# Building a nanobody interface on the exodeoxyribonuclease VII large subunit

The target is the large subunit of exodeoxyribonuclease VII from *Acinetobacter*, part of an enzyme that degrades single-stranded DNA; the sequence used may be only one of its domains.

Target: MSDPQLSLSEYLGTVQEVIRLTFDEPVWVRAEIRNLNVKGGHYYLELAEKDADTDKVIASCKATIWKFSASKIVLKFERETGIELASDLNVLIKIRARFDPQYGFSVNIEEIDSSFTLGEIAKRYQQIVERLTQEGLIHKNKLLPTPFDIQNVLVIAPQNAAGLGDFKKDADALERNRVCHFVYQSATFQGNTAAVSLMESVP

The binder is a nanobody, a single antibody domain that binds mainly through three loops, CDR1, CDR2 and CDR3.

Starting binder: QVQLQESGGGLVQPGGSLRLSCAASGSSIRGLDVGWYRQAPGKQREPVAISQSPDELLYAEPVKGRFTISRDNAQNKVYLQMNSLKPEDTAVYYCWLGIPGSIDDSWGQGTQVTVSS

Co-folded model of the target and the binder:
Amino acid sequence: MSDPQLSLSEYLGTVQEVIRLTFDEPVWVRAEIRNLNVKGGHYYLELAEKDADTDKVIASCKATIWKFSASKIVLKFERETGIELASDLNVLIKIRARFDPQYGFSVNIEEIDSSFTLGEIAKRYQQIVERLTQEGLIHKNKLLPTPFDIQNVLVIAPQNAAGLGDFKKDADALERNRVCHFVYQSATFQGNTAAVSLMESVP
Amino acid sequence: QVQLQESGGGLVQPGGSLRLSCAASGSSIRGLDVGWYRQAPGKQREPVAISQSPDELLYAEPVKGRFTISRDNAQNKVYLQMNSLKPEDTAVYYCWLGIPGSIDDSWGQGTQVTVSS
């Protein structure tokens, strides 16, 4: 027979085997959580990557964390970051590819790097600070690095900014522990995200 | 729609062994995740052992070294070999099947395991 033929299940079975052999080790991948649903203790996620310039989705896939593994993976993440695993977070995740001829492609998440998510949040705030500084909206402070002691932080946000209440909760905890002092000032921003600036002051 | 049916439960003395079997129909288990959960009276259903394709086996701490999960993809069956059974292992044991990437999972009706002298 010079032109072999396969059933669909035979063909997709070979695809499954290629994926198993090619992706036999888990790998670290950066992604945004586009959707997250928890049912029966299992975590069902949609992951995405957006083009930095156009904000268009250029990759996506489904991901799973089974209940068995969730306490090790998700609770560790939430303890280390202080935030819930949720949609719109940028994450660095260790994933293993899965393919089934009937149900298709997905990945299992085996680990989440908490430091990456914290770093992404900090980077966002720094970008906001830089833009506000260029626009003259940040009060002048001494910008010299200092040891950890009481610091003054100026927070500039639109009135009724979404998420400011959650920020204030964390800020109040820092003030109670004498980490820093927060000063809040309203301003108008272009965009839909609350802007928070951190100004380190020198004695 | 995947259907799961457990068998092999029963009454056994401490230190004894049982082998649970779970027959799946409606889908091949080859590319899917399968496992066993248990529920003791008055407690929440808890995971016991999971076989994740390609070759990952996960066990709850109380059963490590005593229980062995295995699967037979050709027969579409999942097994739990339970050795050195203790009274604390008394529970209804449920076969579980998870479809990676899908919110749907499937459960059997359960089989009673009782460890008592």

Residues are numbered sequentially along each chain. Each round altered the best design so far, and each change in binding reflects how a structure prediction model scored that variant's interface. Structures and outcomes alike are computed, not measured.

## The site and the starting pose

The target offers a mixed surface. Trp66 and Phe68 form a greasy patch, Arg96 and Arg98 supply positive charge, and Asp100 and Tyr103 lie close by. Another strand presents Asn37, Lys39, His42 and Tyr44.

In the starting model, the binder's CDR2 residues Ile50 and Leu58 covered the target's Phe68. Asp33 in CDR1 formed a salt bridge with Arg98 and a hydrogen bond to Trp66. CDR3 ran across the middle, with Trp96, Ile99, Pro100 and Ile103 all buried against the target.

## The outer part of CDR2

The first round made the change Y59R in CDR2. Predicted binding held steady versus the best design so far, and the change was not kept. Tyr59 had made only marginal contact with the target's Phe68, and Arg59 did no more. With so little contact at stake, even a switch from an aromatic ring to a positive charge probably had little to act on.

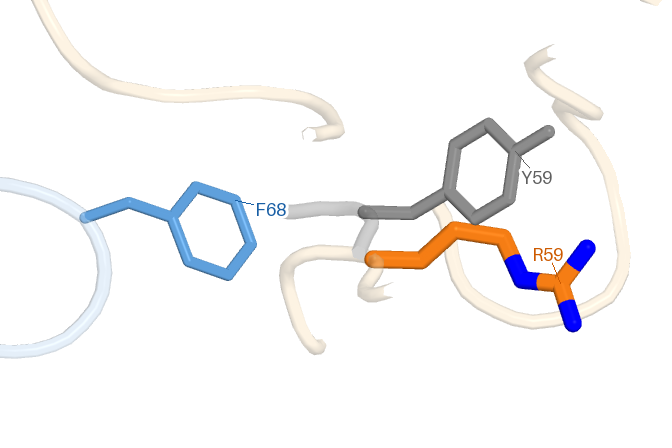
Y59R in close-up, with the old side chain in gray, the new one in orange and the target's Phe68 in blue. Here and below, any dashes link polar atoms that lie close in one sampled model; the text goes by what most predictions agree on, which may be fewer bonds.

Next came S53R, also in CDR2. For binding to the target, this change was predicted to be inconsequential, so Ser53 stayed. The serine had only grazed the target's Arg98. Arg53 reached further, with a side-chain hydrogen bond to the backbone of Asp24 and packing against Arg96 and Arg98. It also sat near the like charge of Arg96, which may have offset the gains.

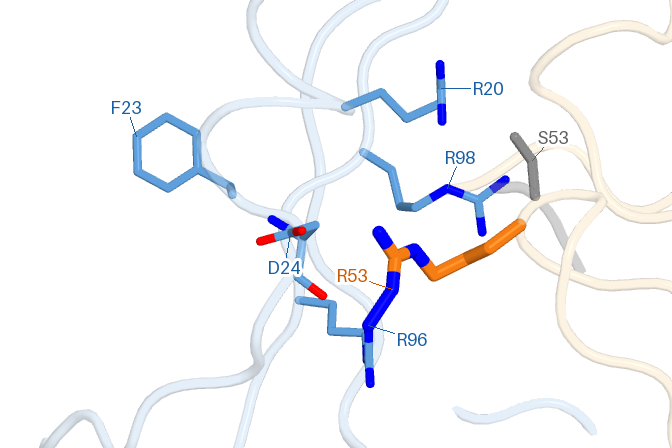
S53R in close-up, with the target's Arg20, Phe23, Asp24, Arg96 and Arg98.

## CDR1's leucine and CDR2's proline

The next round made the change L32F in CDR1. Following it, the target was predicted to be bound far worse than by the best design so far, and Leu32 was retained. The leucine had nestled against the target's Asp100 and Tyr103. With phenylalanine the model found no placement it trusted, so there are no new contacts to read. The larger, rigid ring may not fit the leucine's space.

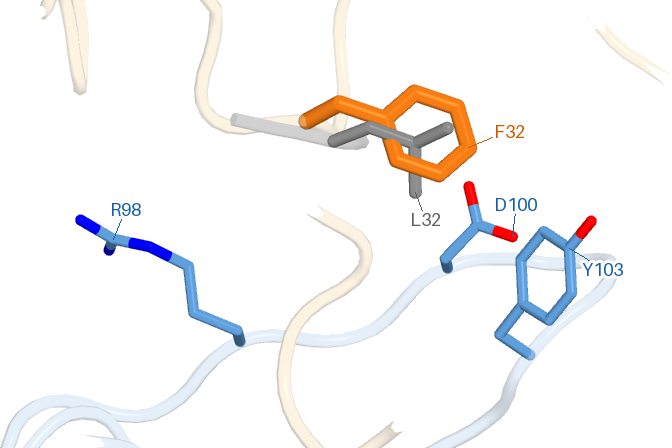
L32F in close-up, with the target's Arg98, Asp100 and Tyr103.

What was modeled next was P54T, in CDR2, and it appeared to leave binding to the target unaffected. The proline stayed. Pro54 had rested on the target's Arg20 and Arg96; Thr54 touched Arg96 and Arg98 instead. Nearby, Ser53 gained a hydrogen bond to Arg98 while Gly31 lost its backbone bond to the same residue. That looks like an even trade.

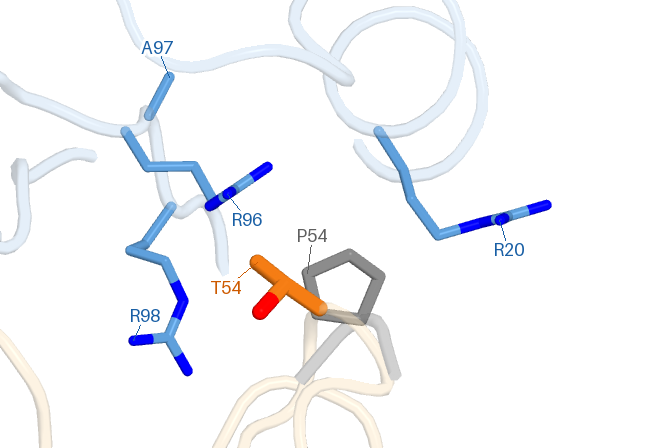
P54T in close-up, with the target's Arg20, Arg96, Ala97 and Arg98.

## Into CDR3

Three changes then came together: L58I in CDR2, with P100S and I103V in CDR3. Introducing them into the binder was predicted to decrease its affinity for the target, and none was carried forward. Ile58 still covered the target's Phe68. Ser100 lost Pro100's contact with Trp66 and its backbone bond to Ser106, gaining a hydrogen bond to Asn108. Val103 only brushed Lys39 and Tyr44, where Ile103 had packed firmly. Smaller side chains at 100 and 103 may have filled the site less well, but the round cannot separate the three.

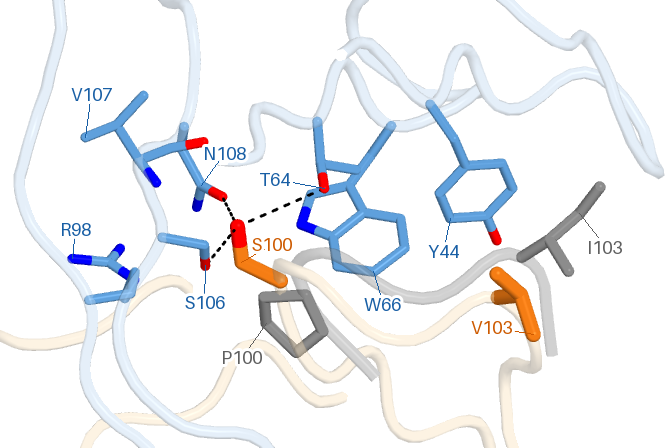
P100S and I103V in close-up, with the target's Tyr44, Thr64, Trp66, Arg98, Ser106, Val107 and Asn108.

Position 103 was then changed alone, as I103L. Predicted binding deteriorated sharply versus the best design so far, and isoleucine was kept. Ile103 had lain against the target's Asn37, Lys39 and Tyr44, with a backbone hydrogen bond to Tyr44. The leucine variant gave no dependable pose. The two residues are equally greasy and similar in size, so a difference in shape may matter, though the contacts cannot confirm it.

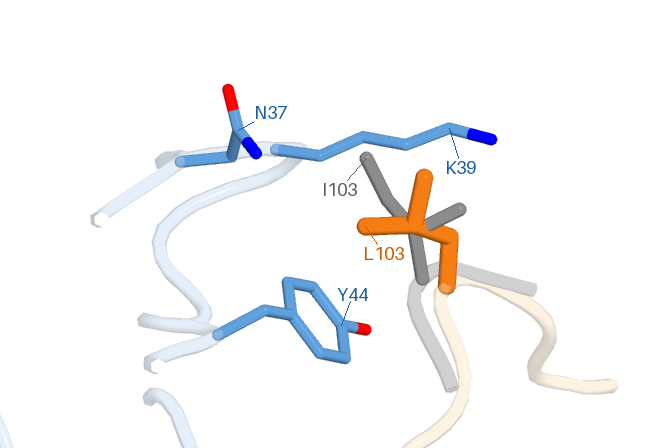
I103L in close-up, with the target's Asn37, Lys39 and Tyr44.

The following round combined L32Q in CDR1 with P100R and D105R in CDR3. For binding to the target, the set was predicted to be strongly harmful, and it was dropped. Leu32 and Pro100 had both been well packed, while Asp105 lay loosely beside the target's His42 and Tyr44. The model could not place the new interface reliably. Two added positive charges near a site already holding Arg98 and Lys39 may have been unwelcome, but no single change can be blamed.

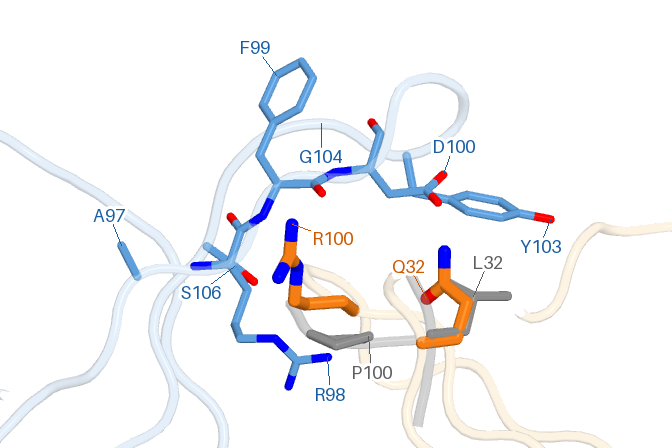
L32Q and P100R in close-up, laid onto the earlier design's pose, with the target's Ala97, Arg98, Phe99, Asp100, Tyr103, Gly104 and Ser106.

Then came I99G, in CDR3. Following this change, the target was predicted to be bound far worse than by the best design so far, so Ile99 remained. The isoleucine had packed on the target's Tyr103. Glycine has no side chain to do that, which probably explains at least part of the loss; again, no trustworthy pose emerged.

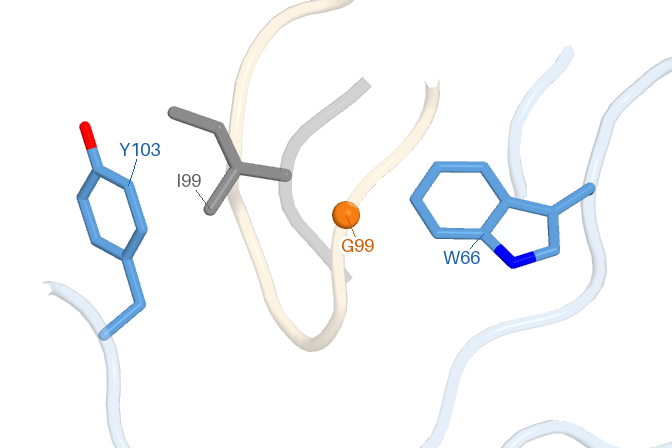
I99G in close-up, with the target's Trp66 and Tyr103.

## The CDR1 glycine

What was modeled next was G31Q, in CDR1, and it appeared to impair binding to the target. Glycine was kept. Gly31 had offered a backbone hydrogen bond to the target's Arg98. Gln31 gave that up and leaned on Gln16 instead. The bulkier side chain may have pushed the loop away from its earlier position.

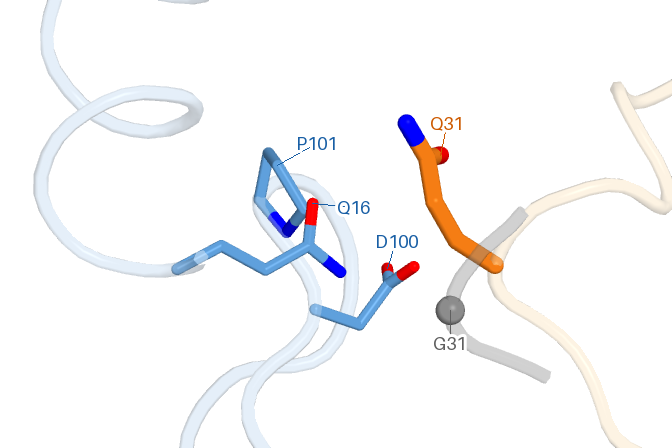
G31Q in close-up, with the target's Gln16, Asp100 and Pro101.

## The far end of CDR3, and back to CDR2

Position 103 came up again with I103K. Introducing it into the binder was predicted to increase its affinity for the target, and Lys103 was carried forward. It still packed on the target's Asn37 and Tyr44, while its backbone hydrogen bond moved from Tyr44 to Lys39. A long side chain with a polar end may suit this partly polar strand better than the purely greasy valine, isoleucine or leucine.

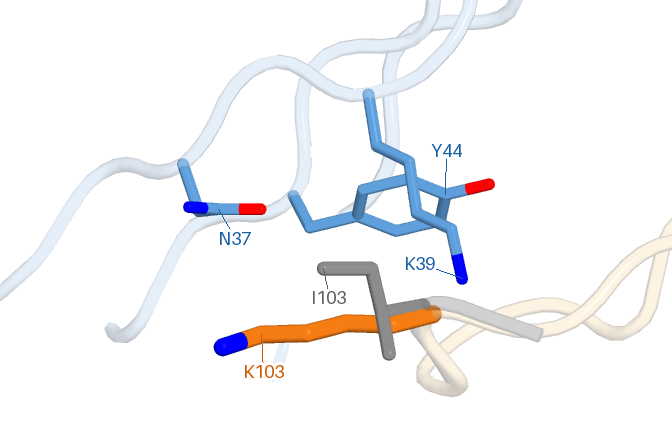
I103K in close-up, with the target's Asn37, Lys39 and Tyr44.

Two positions earlier, the next change was G101Y. Predicted binding deteriorated badly versus the best design so far, and Gly101 stayed. The glycine's backbone had been hydrogen bonded to the target's Thr64 and Ser106. With tyrosine, no reliable pose was found. A large ring probably has no room where the loop's backbone runs so close to the target.

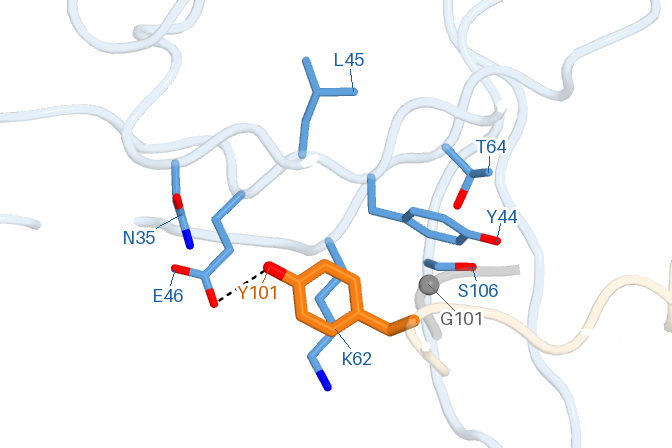
G101Y in close-up, with the target's Asn35, Tyr44, Leu45, Glu46, Lys62, Thr64 and Ser106.

The next round joined P54R and L58T in CDR2 with S102D in CDR3. For binding to the target, the trio was predicted to be very harmful, and it was discarded. Arg54 sat near the like charge of the target's Arg20, and Thr58 barely met Phe68, which Leu58 had covered. Asp102 gained a backbone hydrogen bond to Lys39, but Pro100 lost its packing on Trp66 and Arg98. Losing greasy contact is a likely contributor, though the changes were not tested apart.

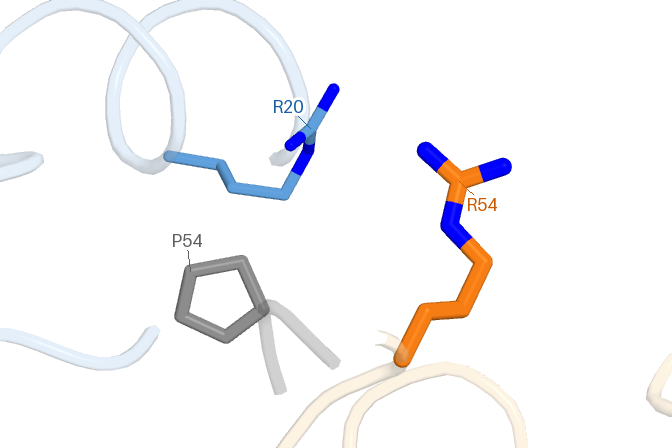
P54R in close-up, with the earlier binder laid onto the new pose, and the target's Arg20.

D105E, near the end of CDR3, followed. With this change, the target was predicted to be bound better than by the best design so far, and Glu105 was kept. Both acids hydrogen bonded to the target's His42, so the listed contacts don't explain the gain. The extra length of glutamate may simply make that bond easier to hold.

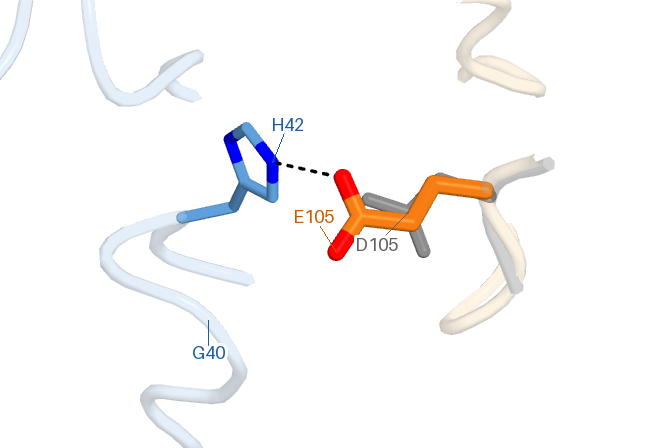
D105E in close-up, with the target's Gly40 and His42.

## The centre of CDR3 and the floor of CDR2

What was modeled next was P100Y, in CDR3, and it appeared to impair binding to the target severely. Proline was kept. Tyr100 touched more of the target, packing on Thr64, Trp66, Arg98 and Ser106, but Pro100's backbone bond to Ser106 was gone, as were Gly31's to Arg98 and Gly101's to Ser106. The bulky ring seems to have displaced the loops around it.

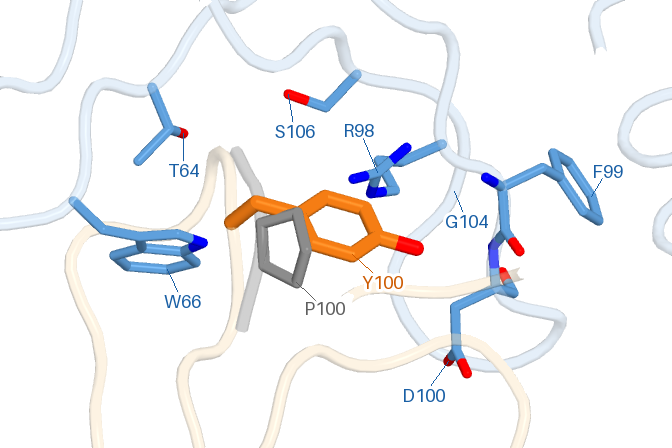
P100Y in close-up, with the target's Thr64, Trp66, Arg98, Phe99, Asp100, Gly104 and Ser106.

Another round combined I50M and Q52E in CDR2 with S102E in CDR3. Introducing these changes into the binder was predicted to increase its affinity for the target, and all three were carried forward. Met50 covered Trp66 as well as Phe68. Glu52 hydrogen bonded to Asn108, with a backbone bond to Arg98, despite the like charge of Glu110 nearby. Glu102 formed a salt bridge with Lys62 and packed on Tyr103, where Ser102 had done little. That pairing of opposite charges is a plausible help, but credit cannot be divided among the three.

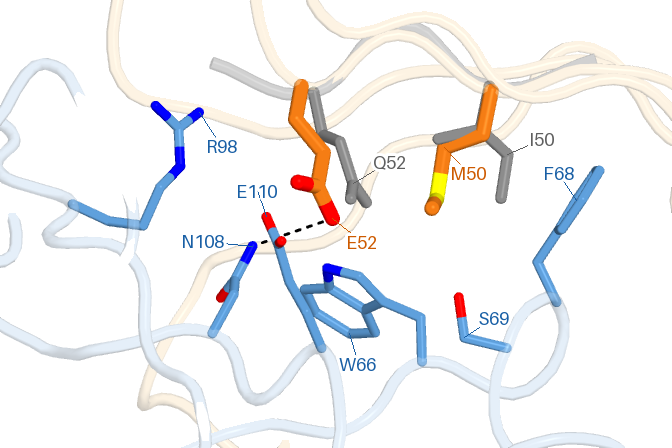
I50M and Q52E in close-up, with the target's Trp66, Phe68, Ser69, Arg98, Asn108 and Glu110.

The next set was D33E in CDR1 with E52W and L58V in CDR2. Predicted binding deteriorated greatly versus the best design so far, and the set was rejected. Glu33 kept Asp33's contacts with the target's Trp66, Arg98 and Asn108, and Val58 still met Phe68. Trp52, however, packed on Trp66 and gave up Glu52's bonds to Arg98 and Asn108, while Met50 lost its hold on Trp66. Swapping a polar, charged residue for a large aromatic one may have cost the most, though the combination leaves that open.

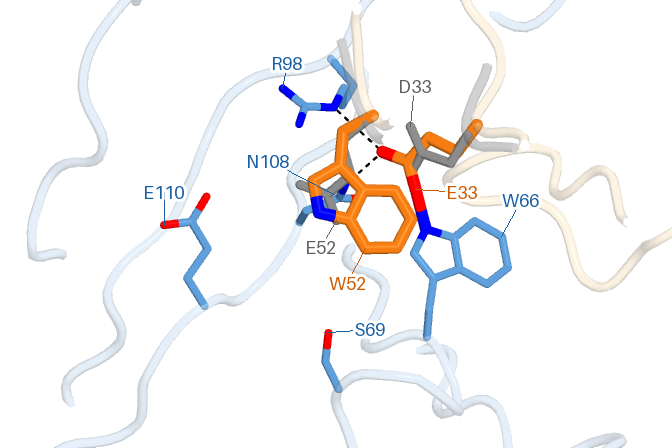
D33E and E52W in close-up, with the target's Trp66, Ser69, Arg98, Asn108 and Glu110.

## The finished interface

The best design overall carries I50M, Q52E, S102E, I103K and D105E. It is predicted to bind far better than the start, with a confidently modeled interface, though whether it binds in reality is unknown.

Final binder: QVQLQESGGGLVQPGGSLRLSCAASGSSIRGLDVGWYRQAPGKQREPVAMSESPDELLYAEPVKGRFTISRDNAQNKVYLQMNSLKPEDTAVYYCWLGIPGEKDESWGQGTQVTVSS

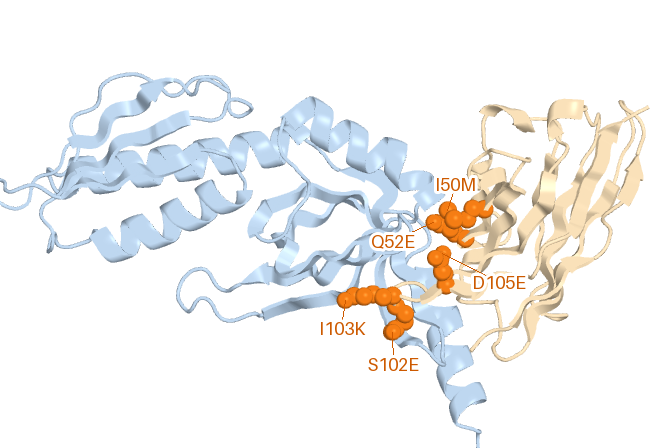
The whole final complex, with the target in pale blue, the binder in pale orange and the side chains that differ from the start as orange spheres.

## What this target wants from a binder

The predictions favor a greasy centre ringed by well-placed charge. In the binder, Met50 and Leu58 cover the target's Phe68, and Ile99 meets Tyr103. Leu32 is best left alone: phenylalanine did badly by itself, as did glutamine in company. Asp33 pairs with Arg98, and its replacement by glutamate was tested only alongside other changes.

In CDR3, Gly101 seems to need to stay small, and Pro100 did not tolerate tyrosine; serine and arginine there also failed, but only in combinations. Position 103 favors lysine over isoleucine, while leucine alone did poorly. Acids look promising at 102, facing Lys62, and at 105, facing His42, although Glu102 was never tested alone.

Gly31 also appears best kept small. Positions 53, 54 and 59 tolerated single changes without gain, so they offer less leverage. The main things to avoid are bulk where the loops run close to the target, lost greasy contact over Phe68 and Tyr103, and added positive charge beside the target's arginines.